# Changing a minibinder against a Vagococcus sugar-phosphate isomerase

Our target was an RpiB/LacA/LacB family sugar-phosphate isomerase from Vagococcus.

Target sequence: MKIGIGSDHAGYQLKERVLKEVSLAGMEWVDIGCETDQVKSSHVLTAEEMSRLVLAGDLDLGILVCGTGIGMSLVANRHPGIRAAVANDVYSAIKSKEHNHANILCIGARVLGVEQAELVIESWLQTTPDQAYQEIVESLDR

Starting binder: SRRRRRARIARAVEILRAILARGDYDGMSPAELLRALRRDGLPVRAVRSRDGRPIYLLRFGDDVVLLDREEFAEAVRRARR

The two are predicted to dock like this:
């Protein structure tokens, strides 16, 4: 599986730490940027690119990191077929995947410390969507 | 999958045709083209994978695609035909 990760400048350091510390069997990271925290970068562009790549199947899942995660989720959710969830805790992360079939996780570098963010991400990546919810989820894309 | 790969290459061909029409890139190998596009500030950039393989993000308007080196080279060849 190819897992995209992207950030703006505010999420850059957390993204870099996640890339170093989170490794799951059968999963390959694709870092779509940004490449530095020294220059402001557009959370809108990064979330838009991630959404397009996930919809097209170039990436299987996406993770977006900014200050709060909220702005990127709003951008991502403008794309029919994208289900971006802001999850600040393990329970919300698991349920967003299990029940809502989230295909993009959004987190905030100003909200989560590194170790909590790693746990949230690992839990989300390891959660299998519950197929009992598929009809409900598909009805939302109409 | 093989279907997804074909779709990525087809999208890349469309993006590359639009880019190539905007400048003088004739005669360049795929590697030379990539360097020239990045030098010219066009919407082609390298992205990282953990295994160190080069992966390229091509963007033009609302179209975005991720390609490995071989897929990029194939898309360049097709875009010129």
């Amino acid at each position: 599986m190819k897992i995209g990760i992207g950030s703006d400048h505010a999420g850059y350091q957390l993204k870099e730490r996640v890339l170093k510390e989170v490794s799951l069997a059968g999963m390959e990271w694709v870092d779509i940027g940004c490449e530095t925290d020294q220059v402001k970068s557009s959370h809108v562009l990064t979330a838009e690119e991630m959404s397009r790549l996930v919809l097209a199947g170039d990436l299987d899942l996406g993770i977006l990191v900014c200050g709060t995660g909220i702005g990127m989720s709003l951008v991502a959710n403008r794309h029919p077929g994208i289900r971006a969830a802001v999850a600040n805790d393990v329970y919300s992360a698991i349920k967003s995947k299990e029940h809502n079939h989230a295909n993009i996780l959004c987190i905030g570098a100003r909200v989560l410390g590194v170790e909590q963010a790693e746990l949230v991400i690992e839990s989300w990546l390891q959660t299998t969507p519950d197929q009992a919810y598929q009809e409900i989820v598909e009805s939302l894309d109409r | 999958s093989r279907r997804r790969r074909r779709a990525r290459i087809a999208r890349a061909v469309e993006i590359l045709r639009a880019i190539l029409a905007r400048g003088d890139y004739d005669g360049m190998s795929p590697a030379e083209l990539l360097r020239a596009l990045r030098r010219d500030g066009l919407p082609v950039r390298a992205v990282r994978s953990r295994d160190g393989r080069p992966i390229y993000l091509l963007r033009f308007g609302d179209d975005v695609v991720l390609l490995d080196r071989e897929e990029f080279a194939e898309a360049v060849r097709r875009a010129r035909r």

Structures and binding effects alike were computed by a model rather than measured.

## R8Q, S49F and I55M

In the starting binder, our first template, R8 lay against the target's D58, near its like-charged K2. S49 grazed the target's E28 and W29, and I55 rested on its V30. Here's what these changes did: they lowered predicted affinity. F49 reached the target's K2, E28 and V30, while the binder's L66 lost the target's L53. No single culprit stood out, and the template stayed.

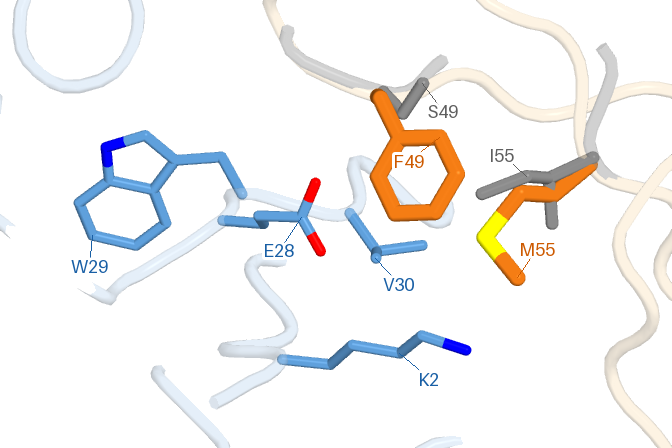
S49F and I55M near the target's K2, E28, W29 and V30, with old side chains gray, new ones orange and target residues blue. The close-ups each come from a single predicted structure, whose polar contacts are dashed; a bond that most other predictions lack is treated as absent in the text.

## L37I

L37, in the binder's second helix, made no lasting target contact. The predicted affinity showed no real departure from the template, which we kept. I37 made none either, probably explaining the indifference.

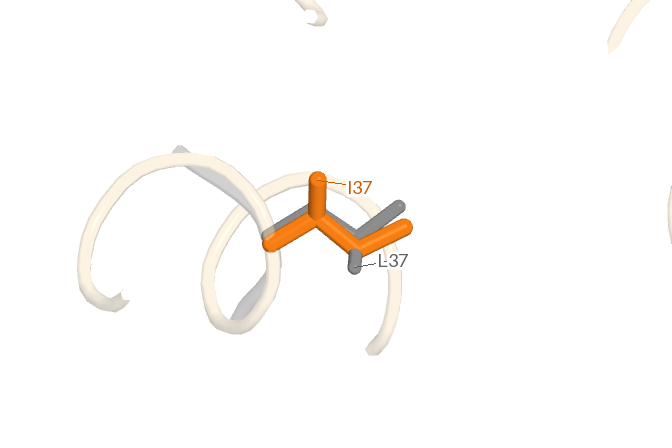
L37I, with no target residue close enough to draw.

## S49K

S49, on the binder's first strand, only brushed the target's E28 and W29. What S49K did, basically, was leave predicted binding as it was. K49 formed a salt bridge with the target's E28, but exposed charge pairs often barely repay the cost of shedding water. Serine stayed.

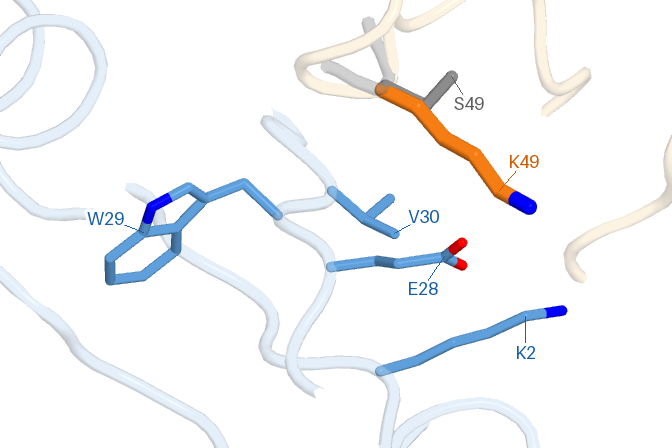
S49K beside the target's K2, E28, W29 and V30.

## D24E, V47L and D62R

The binder's D24 had no steady partner, V47 touched the target's I32, and D62 formed a salt bridge with its R52. These substitutions were about neutral for predicted affinity, so the template stood. L47 still touched I32, and R62 traded the bridge for a backbone hydrogen bond to R52, suggesting that this charge pair was dispensable.

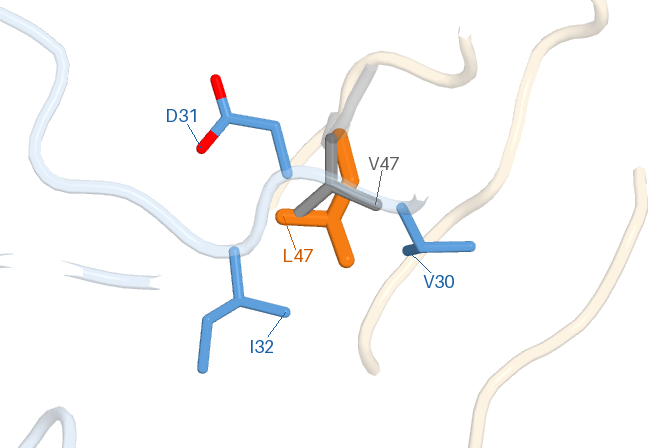
V47L near the target's V30, D31 and I32.

## I55F

I55, on the binder's second strand, leaned on the target's V30. Here's what I55F did: it raised predicted affinity. The ring spanned the target's K2, E28 and V30, and the binder's R53 gained a salt bridge to E28. A broad, flat side chain probably covered the valine and the neighboring aliphatic stems better. This became the template.

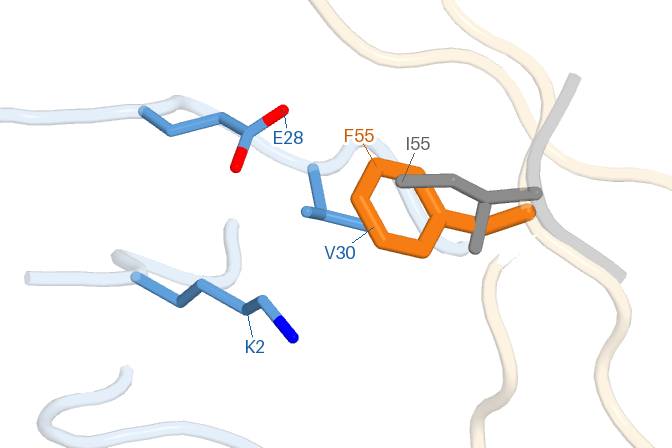
I55F with the target's K2, E28 and V30.

## R11M, R45P and R59K

The binder's R11 paired with the target's D58. R45 and R59 both paired with its E49, and R45 also hydrogen-bonded to its I32 backbone. Predicted affinity showed a steep decline from the template, which stayed. The model could not place this variant reliably. Removing two charges and putting proline in a strand were both plausible causes.

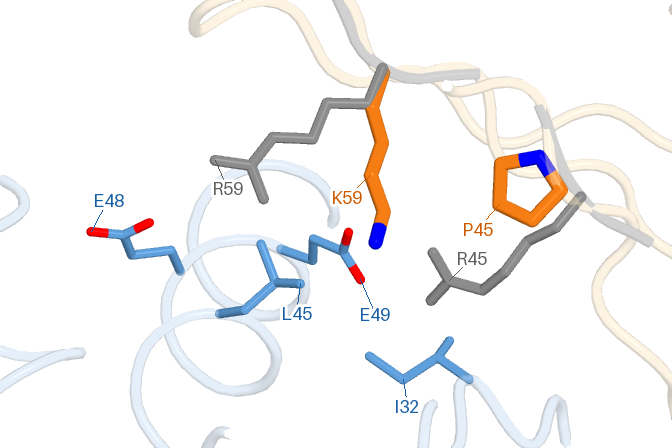
R59K and R45P laid onto the template's pose, near the target's I32, L45, E48 and E49.

## L42Y, R50S and G61R

The binder's loop residues L42 and G61 had no steady partners, while R50 touched the target's L19, V22 and W29. What these changes did, basically, was boost predicted binding. S50 kept the backbone pairing with W29 and added a hydrogen bond to that backbone, while neighboring S49 gained one to the target's E28. Serine may have fitted this strand edge more snugly, but Y42 and R61, though still without partners, could have contributed. All three entered the template.

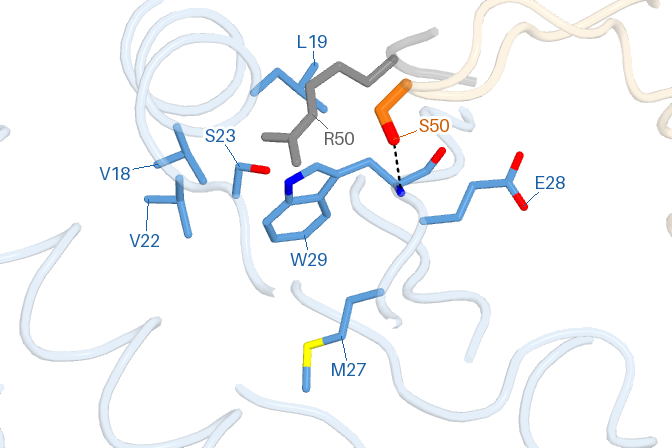
R50S near the target's L19, V22, S23, E28 and W29.

## R4Q, R59I and V65K

The binder's R4 and R59 made salt bridges to the target's D60 and E49, respectively, and V65 skimmed its L53 and D58. These substitutions sharply reduced predicted affinity and were dropped. Both bridges vanished, and K65 paired with D58 while the binder's R11 lost it. One new charge pair apparently could not replace three.

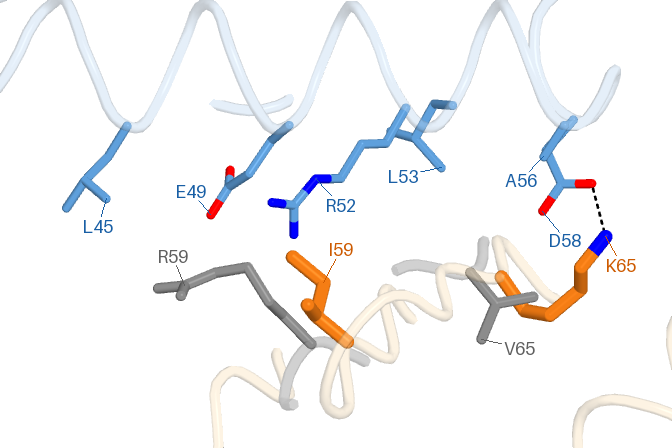
R59I and V65K near the target's L45, E49, R52, L53 and D58.

## R11E, V64P and L66R

R11 paired with the target's D58. On the binder's third strand, V64 lay against the target's R52 and L53, and L66 against its V30, L53, D58 and L59. Here's what this step did: it greatly lowered predicted affinity. No dependable complex emerged, and the template stayed. Acid facing acid, proline in a strand, or charge in a greasy patch could each have been responsible.

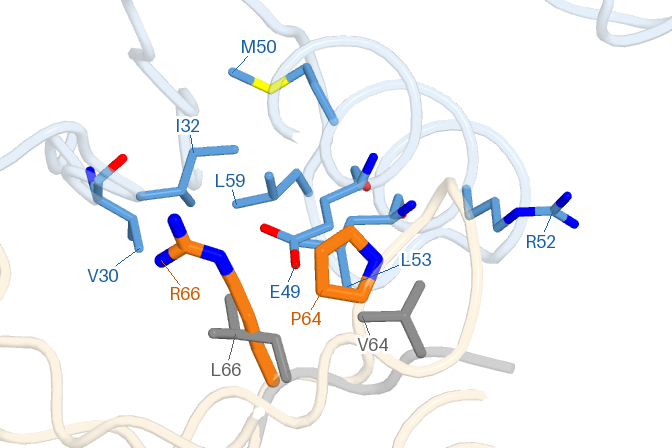
L66R and V64P laid onto the template's pose, near the target's V30, R52, L53 and L59.

## R4Y, V47L and R59W

The binder's R4 and R59 paired with the target's D60 and E49, while V47 grazed its V30, D31 and I32. Predicted affinity fell far below the template's, so we kept none of these. W59 hydrogen-bonded to E49, but both salt bridges went, as did the backbone bond between the binder's R48 and the target's D31. The bulkier residues may have disturbed the strand pairing.

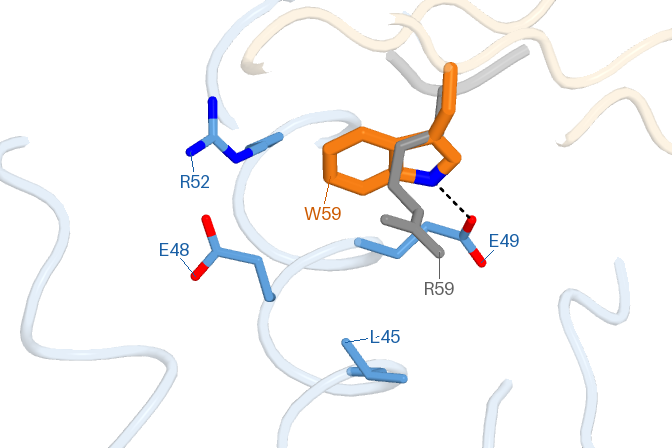
R59W among the target's L45, E48, E49 and R52.

## R69E

R69, in the binder's third helix, had no regular target contact. What R69E did, basically, was leave predicted binding about the same. E69 found no partner either, so charge here seemed to matter little. The template was unchanged.

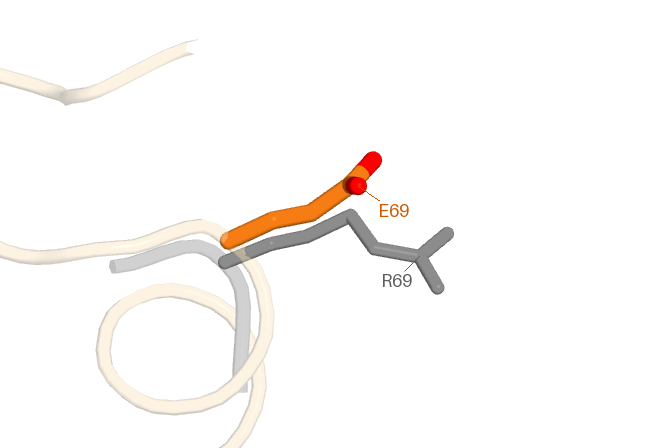
R69E, with no target residue within drawing range.

## L66F

The binder's L66 nestled among the target's V30, L53 and L59, with a backbone hydrogen bond to its D58. The L66F substitution drastically reduced predicted affinity. The model found no convincing arrangement, suggesting that this hydrophobic site could not accommodate a rigid ring. Leucine stayed.

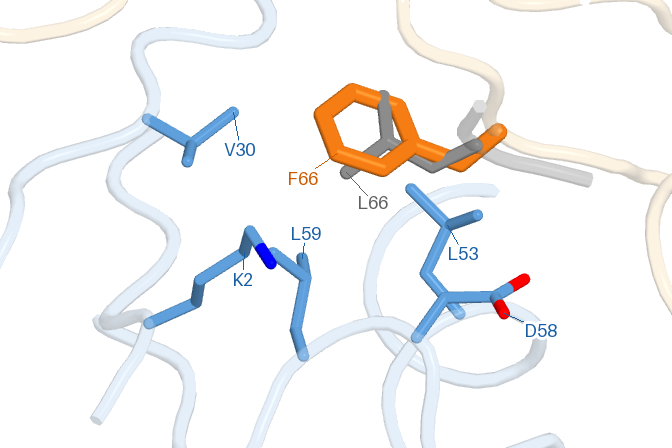
L66F near the target's K2, V30, L53, D58 and L59.

## R8E, R45N and D62K

The binder's R8 touched the target's D58, R45 engaged its I32 and E49, and D62 paired with its R52. Here's what these changes did: they cut predicted affinity severely. With no trustworthy placement, we could only suspect repulsion from D58 or the loss of R45's bonds, since a positive residue at 62 had been tolerated earlier. The template stayed.

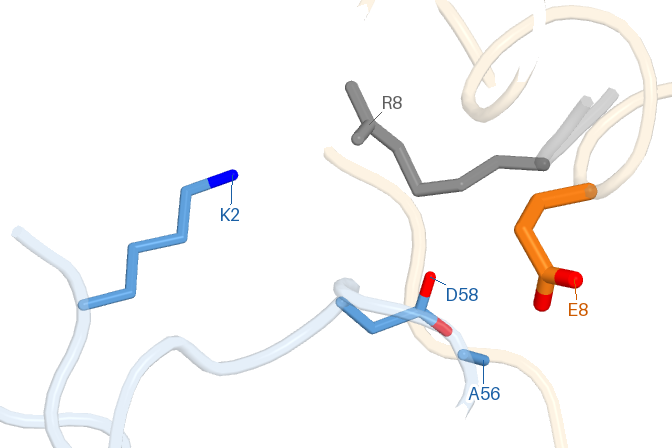
R8E near the target's K2, A56 and D58.

## R4V, S49G and L66H

The binder's R4 paired with the target's D60, S49 hydrogen-bonded to its E28, and L66 occupied the patch around its L59. Predicted affinity declined steeply from the template, which we retained. The binding mode became uncertain. Histidine was the third replacement at 66 to accompany this result, although the other changes also removed polar contacts.

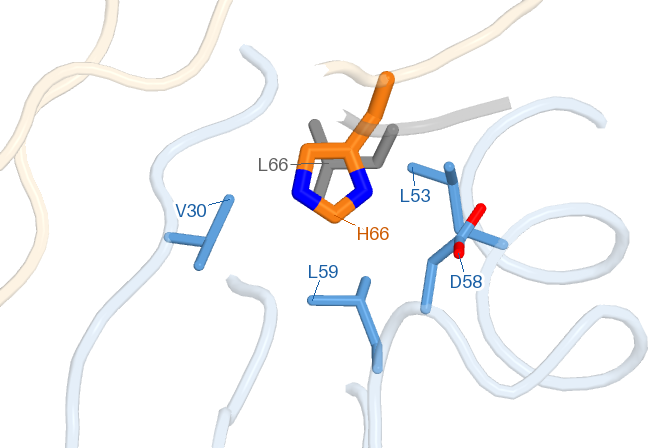
L66H near the target's V30, L53, D58 and L59.

## R53Q, F55N and V65N

The binder's R53 paired with the target's E28, F55 covered its K2, E28 and V30, and V65 brushed its L53 and D58. What this step did, basically, was reduce predicted binding heavily. Q53 lost the bridge and N55 hardly reached the target, probably leaving that patch uncovered, though N65 may have shared the blame. We kept the template.

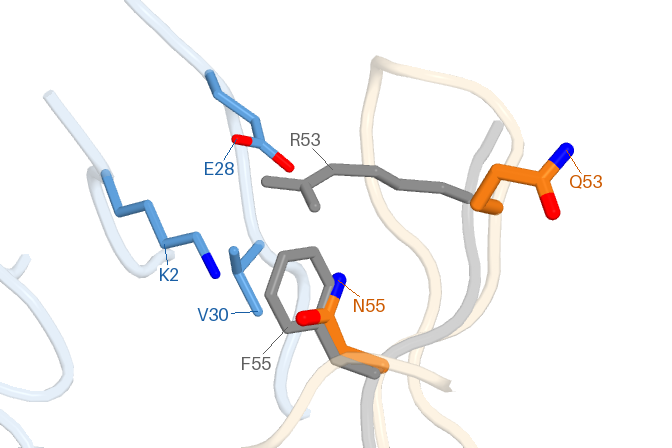
F55N and R53Q near the target's K2, E28 and V30.

## R45M

R45, on the binder's first strand, bonded to the target's I32 backbone and E49 side chain. The R45M substitution greatly reduced predicted affinity. Methionine made neither bond and merely grazed the target's E35, while the binder's L57 lost I32. Arginine's charged, hydrogen-donating tip apparently anchored this region, and it stayed.

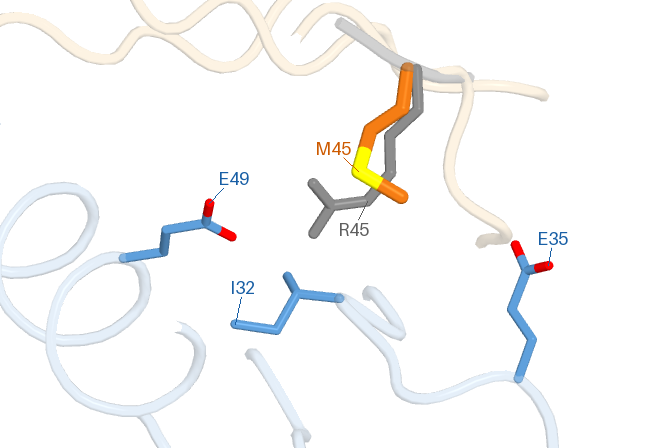
R45M near the target's I32, E35 and E49.

## E14A, D63A and R78E

The binder's E14 and R78, in helices, and D63, on the third strand, all lacked steady target contacts. Here's what these changes did: they raised predicted affinity. The new residues had no partners either, so contacts did not explain the gain. All three joined the template.

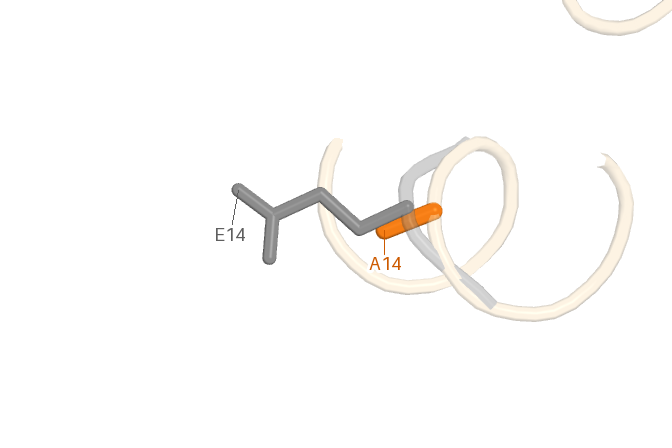
E14A, with no target residue near enough to show.

## V65I

The binder's V65 only skimmed the target's L53 and D58. Predicted affinity dropped far below the template's. I65 skimmed the same residues, and neighboring V64 gained contact with the target's E49, which hardly explained so large a loss. Valine stayed.

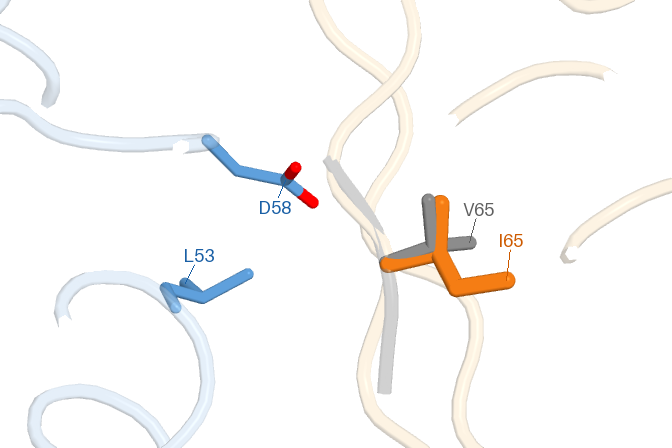
V65I beside the target's L53 and D58.

## What this target wants from a binder

The best design carried E14A, L42Y, R50S, I55F, G61R, D63A and R78E. Its predicted binding was far better than the start's, with a confidently modelled interface.

Final binder: SRRRRRARIARAVAILRAILARGDYDGMSPAELLRALRRDGYPVRAVRSSDGRPFYLLRFRDAVVLLDREEFAEAVREARR

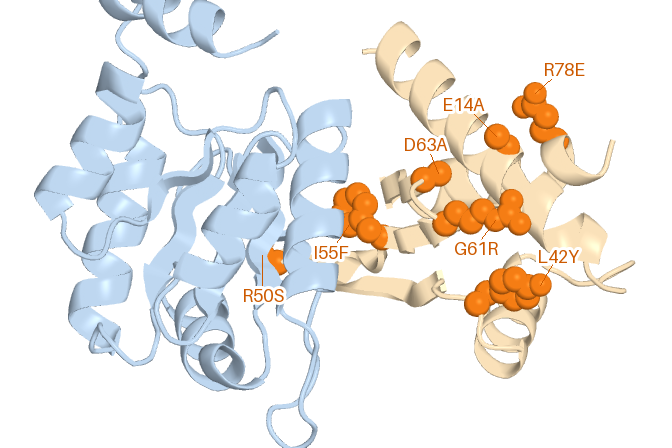
The final complex, with the target pale blue, the binder pale orange and changed side chains as orange spheres.

The predictions favored backbone pairing of binder positions 48 and 50 with the target's D31 and W29, with serine suiting 50. Beside that edge, they favored phenylalanine at 55 over the target's K2, E28 and V30, and leucine at 66 against its V30 and L59. The binder's L57 and V64 completed the hydrophobic face.

Around that face, the predictions favored arginines meeting the target's acids, most clearly R45 at E49. The binder's R11, R53 and R59 paired with the target's D58, E28 and E49, respectively, but were changed only in groups, so their individual importance remained uncertain.

The predictions argued against stripping those charges, putting a ring at 66 or enlarging V65 and, less directly, against prolines in the contacting strands.